The target is single-stranded DNA-binding protein from Thermoflexus sp.

Target sequence: MTDDGGVRFPSNLDVKAGRIVGDDARAFRTRSGGIRIAFRIAVPRAGGQPPKRDRSGKPLPYDFFTVVAYGERWLSLLPRLKRGSKVLVMGWTQSRDLDDGRVVVETVAERIAVLDTGSLDHPPPPAEMARIEEE

Starting nanobody, numbered sequentially along its chain: QVQLQESGGGLVQAGGSLRLSCAASGRTDGIEVVGWFRQAPGKEREFVAAIYFALRDTNYADSVKGRFTISRDNAKNTVYLQMNSLKPEDTAVYYCAALKDVSSTDDWDYWGQGTQVTVSS

Co-folded model of the target and the binder:
Amino acid sequence: MTDDGGVRFPSNLDVKAGRIVGDDARAFRTRSGGIRIAFRIAVPRAGGQPPKRDRSGKPLPYDFFTVVAYGERWLSLLPRLKRGSKVLVMGWTQSRDLDDGRVVVETVAERIAVLDTGSLDHPPPPAEMARIEEE
Amino acid sequence: QVQLQESGGGLVQAGGSLRLSCAASGRTDGIEVVGWFRQAPGKEREFVAAIYFALRDTNYADSVKGRFTISRDNAKNTVYLQMNSLKPEDTAVYYCAALKDVSSTDDWDYWGQGTQVTVSS
């Protein structure tokens, strides 16, 4: 945060609300032994912005973002981060250079609130260990 | 792979109704979008309606808004197109299509064989 006469602003604040699409959130063990979770969200575009179109010309009034979160504390939330869940993510935007010269941009979550799980007609599953994939 | 089978087409008088079904079988896990398209003779295939599973959203072509309704029965792995107040210009072969990655800009992954809808005046 910077101080400019009594008002402090974060230098990198990213706040998005959207639904998880593609796959359920997945957990990975990093090479350093830590935990990373990852998922994509579809965020509705505000009115007045150009609609995105698919190849058939159909409007898709959504933008799609990758969200990542680091640390074992996220594993308890993973069962609620299912495809169709609505989430509010607060964190910061990270830019990473890949070895091949590409740049990836991701939202790094510091807070995730699950607003709607979308699966309320099934009993809760028994407690199970999260499936953790190797990177 | 995914197989899509349309049913429910036929001949109906103007002002009438039909309900099309799109039944999916095979490896249907991960389908996120089912859409309906139609093609009249000598015309390009055009979008009619889509239902987005994870987004819990629908979209309709302007020409069918208020008359057509798309819906899903998860238990039967089937998507329906209820077509009301049919007009002769709705006459076409109707196709369902499915897409696994809603963020993809590629063409739809799977297509059905089509079902004929004919609206007589």
């Amino acid at each position: 945060m910077t101080d400019d006469g009594g008002v402090r602003f974060p230098s990198n604040l990213d706040v998005k609300a959207g639904r998880i699409v593609g796959d359920d959130a997945r957990a990975f063990r990093t090479r350093s032994g830590g935990i990373r979770i990852a998922f994509r969200i579809a965020v509705p575009r505000a009115g007045g912005q150009p609609p995105k179109r698919d190849r058939s010309g159909k409007p898709l009034p959504y933008d799609f973002f990758t969200v990542v979160a680091y640390g074992e504390r996220w594993l308890s939330l993973l069962p609620r981060l299912k495809r169709g869940s609505k989430v509010l993510v607060m964190g910061w935007t990270q830019s990473r250079d890949l070895d091949d010269g590409r740049v990836v941009v991701e939202t790094v979550a510091e807070r995730i609130a699950v607003l709607d799980t979308g699966s309320l007609d099934h009993p809760p599953p028994p407690a199970e260990m999260a499936r953790i994939e190797e990177e | 792979q995914v197989q899509l089978q349309e049913s429910g087409g036929g001949l109906v008088q103007a002002g009438g109704s039909l309900r099309l079904s799109c039944a999916a079988s095979g490896r249907t896990d991960g389908i996120e979008v089912v859409g309906w398209f139609r093609q009249a003779p000598g015309k390009e295939r055009e979008f009619v309606a889509a239902i987005y599973f994870a987004l819990r959203d629908t979209n309709y072509a302007d020409s069918v808004k208020g008359r057509f309704t798309i819906s899903r029965d998860n238990a039967k792995n089937t998507v329906y197109l209820q077509m009301n107040s049919l007009k002769p210009e709705d006459t076409a072969v109707y196709y369902c299509a499915a897409l696994k990655d809603v963020s993809s800009t590629d063409d739809w992954d799977y297509w059905g064989q089509g079902t004929q809808v004919t609206v007589s005046s």

Nothing here is measured in a lab: every structure and every effect is a computer prediction.

Is binding preserved, improved, or reduced following the binder edits D106->Y/W108->D? Reduced, by prediction. In CDR3, D106 has no steady contact, while W108 rests against target K58. The mutant cannot be placed reliably on the target. Losing the ring beside that lysine may hurt, but the two edits cannot be separated.

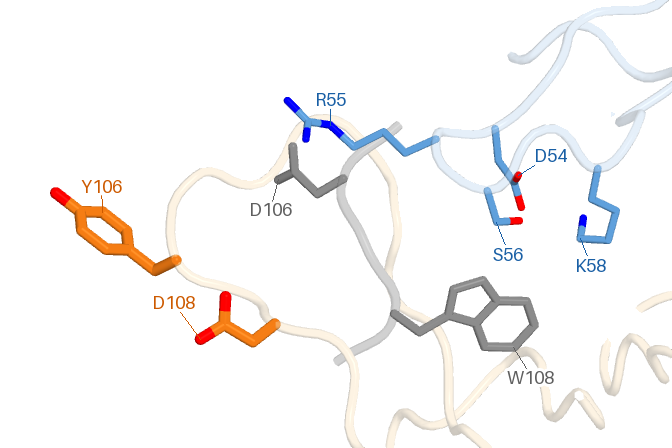
D106->Y/W108->D near target D54, R55, S56 and K58, with old side chains gray, new ones orange and target residues blue. In every panel, a dashed line is a polar contact in that particular model; the text follows the consensus of the predictions, so the two can differ.

Does L55->Y hold the target more firmly than the template, our best design so far? No, less firmly, the prediction says. L55 in CDR2 touches target V21 and Y62. With tyrosine there, no dependable arrangement emerges, so contacts cannot tell us why.

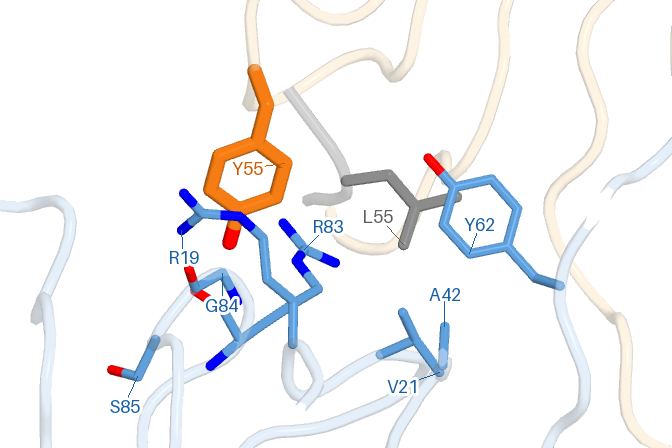
L55->Y among target R19, V21, A42 and Y62.

Suppose our budget covers only mutants that improve binding. Does A54->R/W108->R qualify? It doesn't; predicted binding goes down. A54 in CDR2 lies against target R83, and binder W108 against target K58. Each edit brings positive charge toward positive charge, so repulsion is plausible, though the mutant's placement is uncertain.

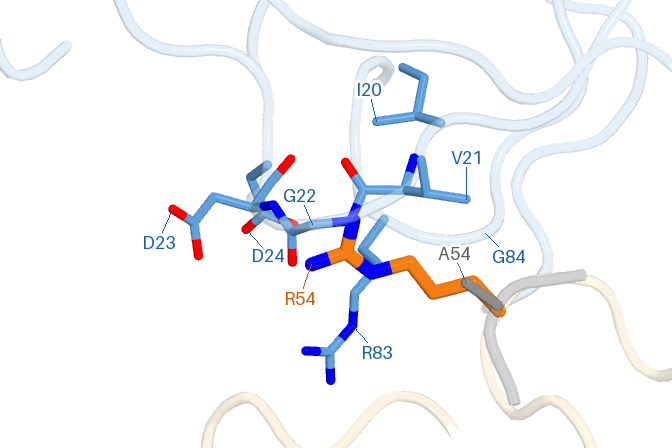
A54->R near target V21, G22, R83 and G84.

Does E32->I/V102->A retain, exceed, or fall short of the template's binding? It is predicted to fall short. E32 in CDR1 touches target V21, G22 and R83 and hydrogen-bonds to the G22 backbone, while V102 in CDR3 meets target V21 and F64. The mutant finds no clear fit. Isoleucine cannot make that side-chain bond and alanine covers less hydrophobic surface, so either could be responsible.

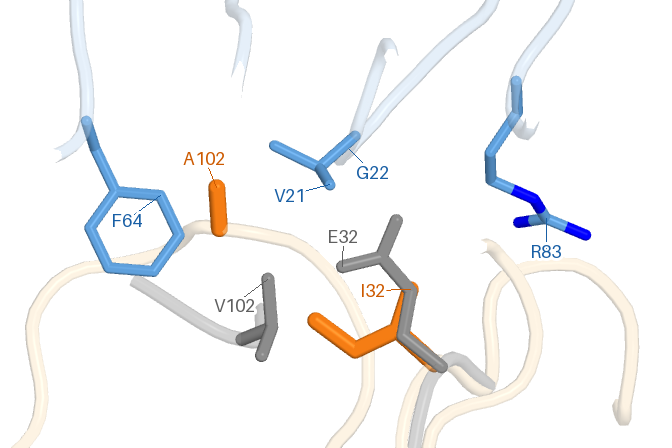
E32->I/V102->A with target V21, G22, F64 and R83.

What about F53->L: is binding preserved, improved, or reduced? Computed binding is reduced. F53 in CDR2 makes no lasting contact with the target, and the mutant has no trustworthy placement, so contacts leave this unexplained. The starting design remains the template.

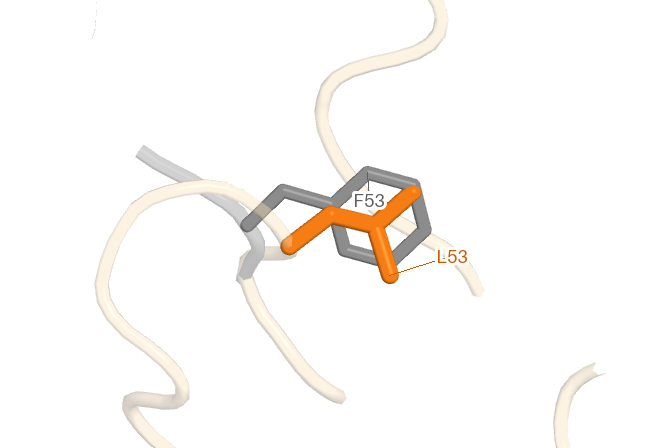
F53->L, with no target residue near enough to draw.

Would you expect L99->E to leave the target bound more firmly? Yes, the modelled grip is firmer. The leucine in CDR3 has no steady partner, whereas glutamate forms a salt bridge with target K58, apparently outweighing the like charge of target D54 nearby. Binder E32 also gains a salt bridge to target R83 while letting go of V21. E99 joins the template.

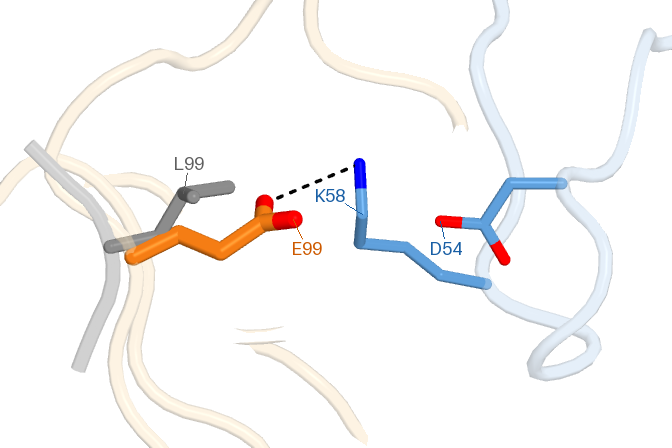
L99->E beside target D54 and K58.

If we pay only for improvements, does L55->Y/N59->V qualify? It qualifies; predicted binding goes up, and both CDR2 edits are kept. L55 touches target V21, A42 and Y62, whereas Y55 lies against R19, P44 and Y62 and hydrogen-bonds to the backbone of R19 and A42. Binder position 59 touches target P59 before and after. Remember that L55->Y alone sets the starting design back: its new bonds look useful, but seem to need V59, E99 or both.

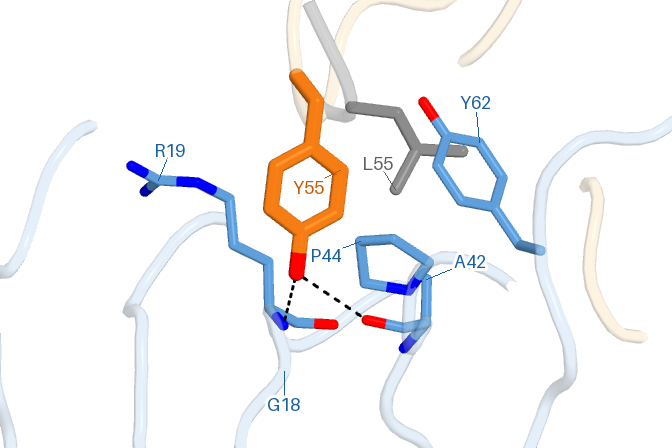
L55->Y with target R19, A42, P44 and Y62.

Does I31->K/E99->Y match, exceed, or fall short of this template? It falls far short in the prediction. The backbone of I31 in CDR1 hydrogen-bonds to target R83, and binder E99 pairs with target K58. The mutant settles nowhere convincingly. Giving up the salt bridge could explain that, as could putting a lysine near an arginine.

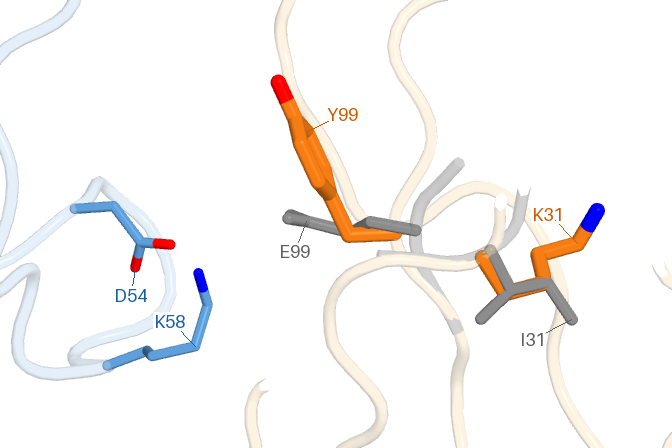
I31->K/E99->Y, with target D54 and K58 drawn.

Following Y52->K, is binding preserved, improved, or reduced? Greatly reduced, as computed. Y52 in CDR2 touches target K58, P61 and Y62, and hydrogen-bonds to K58 and the P59 backbone. No reliable complex emerges with lysine, which probably cannot replace the broad ring and may repel target K58.

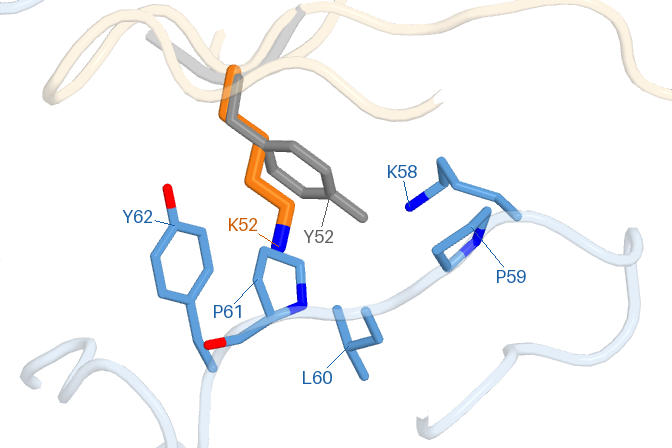
Y52->K along target residues K58 to Y62.

Does D57->G give a firmer hold than the template? No, the predicted hold is far weaker. D57 in CDR2 both touches and hydrogen-bonds to target Y62. Glycine has no side chain for either job and may also loosen the loop, although where this mutant sits is unclear.

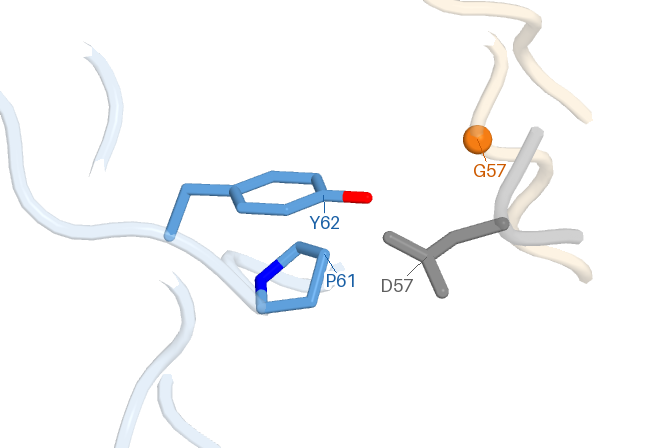
D57->G next to target P61 and Y62.

Does V102->I earn a place in a budget reserved for better binders? It does; computed binding rises. In this template, binder V102 touches only target F64, while isoleucine reaches V21, Y62 and F64. One extra carbon seems to fill this hydrophobic patch more completely. I102 is carried forward.

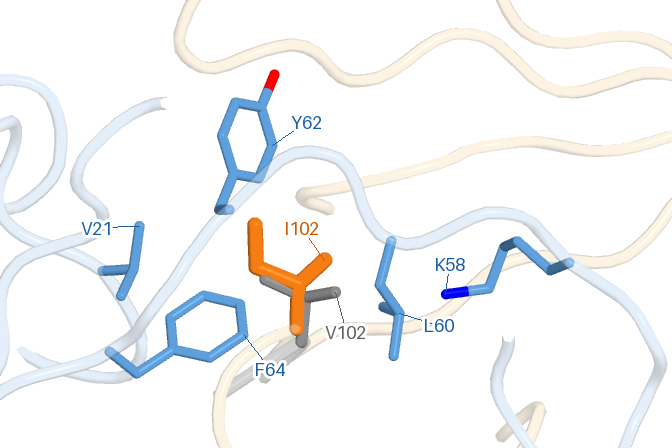
V102->I among target V21, Y62 and F64.

Does D57->S retain the template's binding, exceed it, or fall short? It is predicted to fall far short. Yet serine, like aspartate, touches and hydrogen-bonds to target Y62. Binder Y52 stops resting against target K58, but that hardly explains so large a drop. Perhaps the negative charge matters on this basic surface, which would fit the glycine result too.

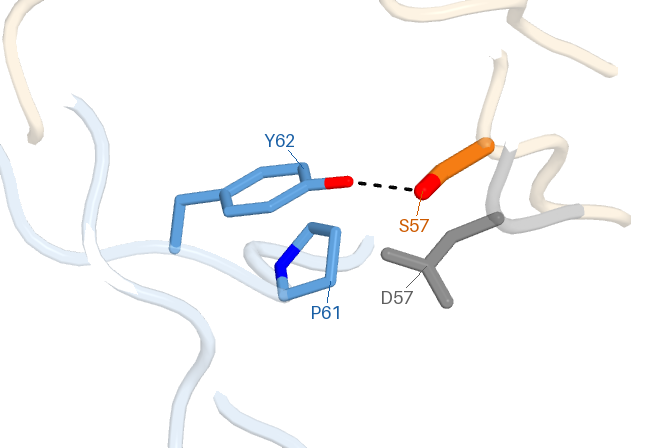
D57->S next to target P61 and Y62.

Is binding preserved, improved, or reduced by A54->Y? Roughly preserved, by prediction. Binder A54 touches target R19 and hydrogen-bonds to it through its own backbone; tyrosine instead lies against target R83 and G84. Other contacts lapse, including the salt bridge from binder E99 to target K58, so gains and losses may cancel. The template keeps alanine.

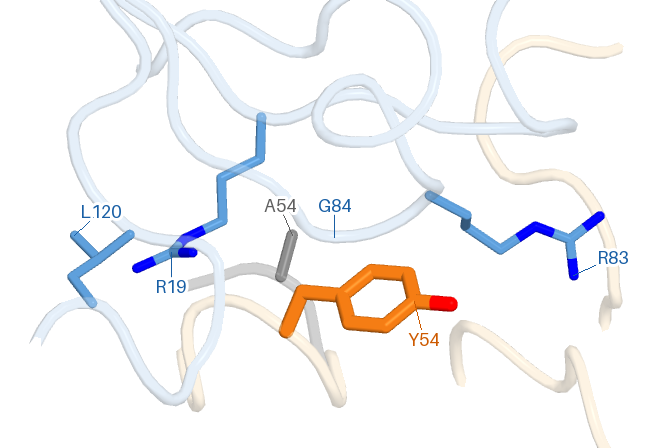
A54->Y near target R19, R83 and G84.

Is the target held more firmly after I102->M? No, much less firmly in the model. Methionine keeps target V21 and F64 but loses Y62, and its binder neighbours D101 and S103 lose their contacts with target G22 and F64, respectively. A flexible chain may support this stretch of CDR3 less well than a branched one.

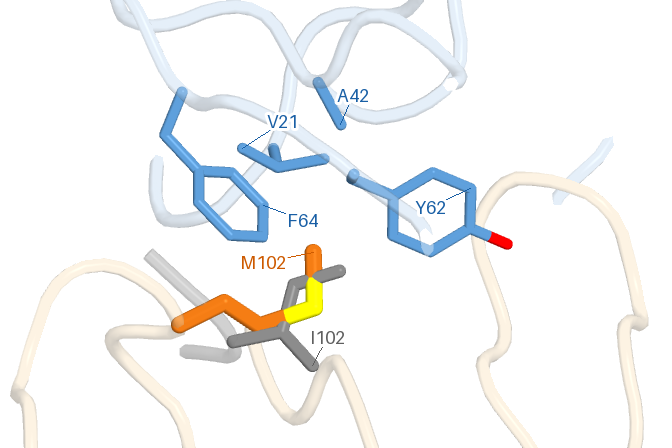
I102->M among target V21, A42, Y62 and F64.

With money only for gains, would you order I102->Y/W108->L? You wouldn't; expected binding drops sharply. Binder I102 spans target V21, Y62 and F64, while binder W108 touches target K58 and hydrogen-bonds to S56. The mutant lacks a credible fit. Tyrosine may crowd the patch and leucine cannot supply that bond, but we cannot apportion the blame.

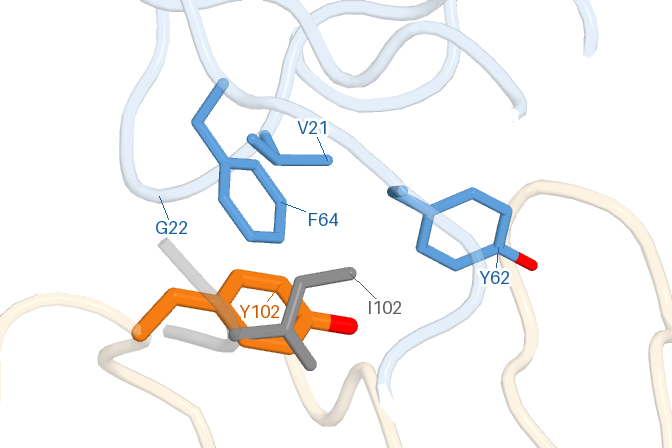
I102->Y near target V21, G22, Y62 and F64.

Does D57->F/D106->Q equal, surpass, or trail the template? It trails far behind in predicted binding. Binder D57 bonds to target Y62, and binder D106 now touches target D54 and R55, hydrogen-bonding to the R55 backbone despite the like charge of D54. The mutant's contacts cannot be read with confidence. Removing two acids from beside a basic surface is a plausible cause.

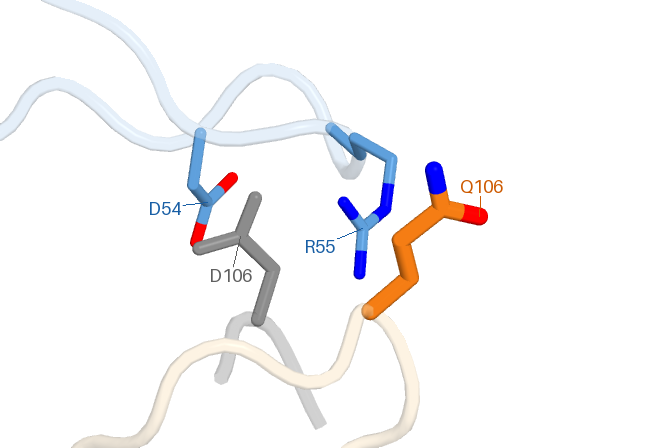
D106->Q beside target D54 and R55.

Is binding preserved, improved, or reduced following F53->L/A54->Y? Improved, the prediction says, and both edits are kept. Binder position 53 still has no steady contact. Y54 trades target R19 for V21, R83 and G84, and D29 in CDR1 gains a salt bridge with target R83. A54->Y alone is neutral on this template, and F53->L alone harms the starting design, so the two may cooperate, perhaps through the shape of CDR2.

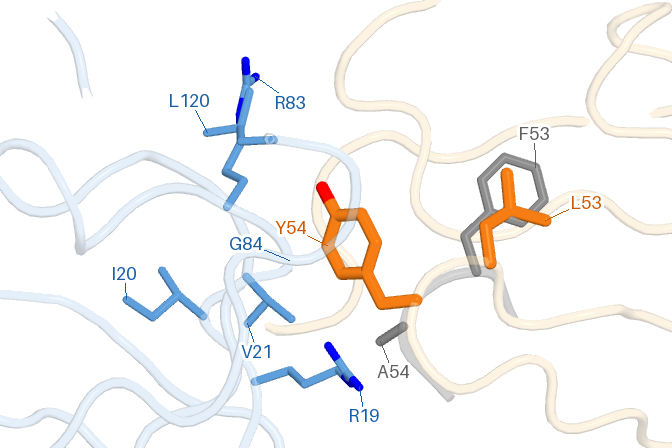
F53->L/A54->Y with target R19, V21, R83 and G84.

This mutant is the best overall, and it is predicted to bind far better than the start. It carries F53->L/A54->Y/L55->Y/N59->V/L99->E/V102->I.

Final sequence: QVQLQESGGGLVQAGGSLRLSCAASGRTDGIEVVGWFRQAPGKEREFVAAIYLYYRDTVYADSVKGRFTISRDNAKNTVYLQMNSLKPEDTAVYYCAAEKDISSTDDWDYWGQGTQVTVSS

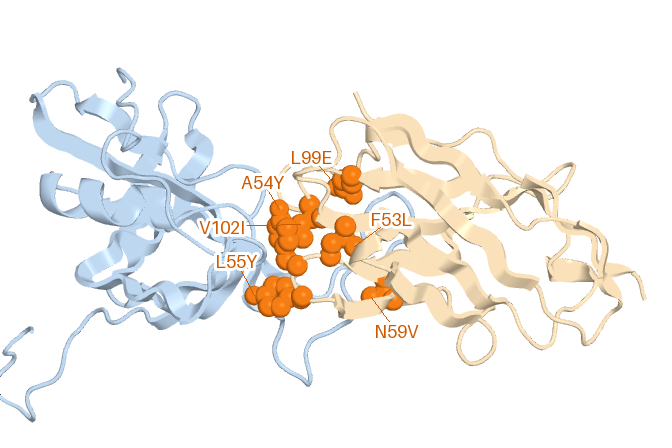
The whole final complex, with the target pale blue, the binder pale orange and side chains that differ from the start as orange spheres.

So what does this target want from a binder? For its hydrophobic patch of V21, Y62 and F64, the predictions favor a branched aliphatic side chain at binder position 102, with isoleucine ahead of valine and far ahead of methionine. In CDR2 they favor rings that also make hydrogen bonds: Y52 against the target's K58 to Y62 stretch and, in the company of V59 and E99, Y55 against the backbone of target R19 and A42. Binder Y54, facing target R83 and G84, pays off when paired with L53.

The predictions also favor well-placed acids on the binder: E99 for target K58, D57 for target Y62 and, less certainly, D106 for target R55. Binder W108, on target S56 and K58, and binder E32, at the target's G22 backbone, look worth keeping, though like D106 they are only ever edited alongside another position.

They argue against adding positive charge near target K58 or R83, and against replacing binder D57, even with a residue that keeps its hydrogen bond. They also caution against discarding a CDR2 edit after one try, since its predicted value can depend on the residues around it.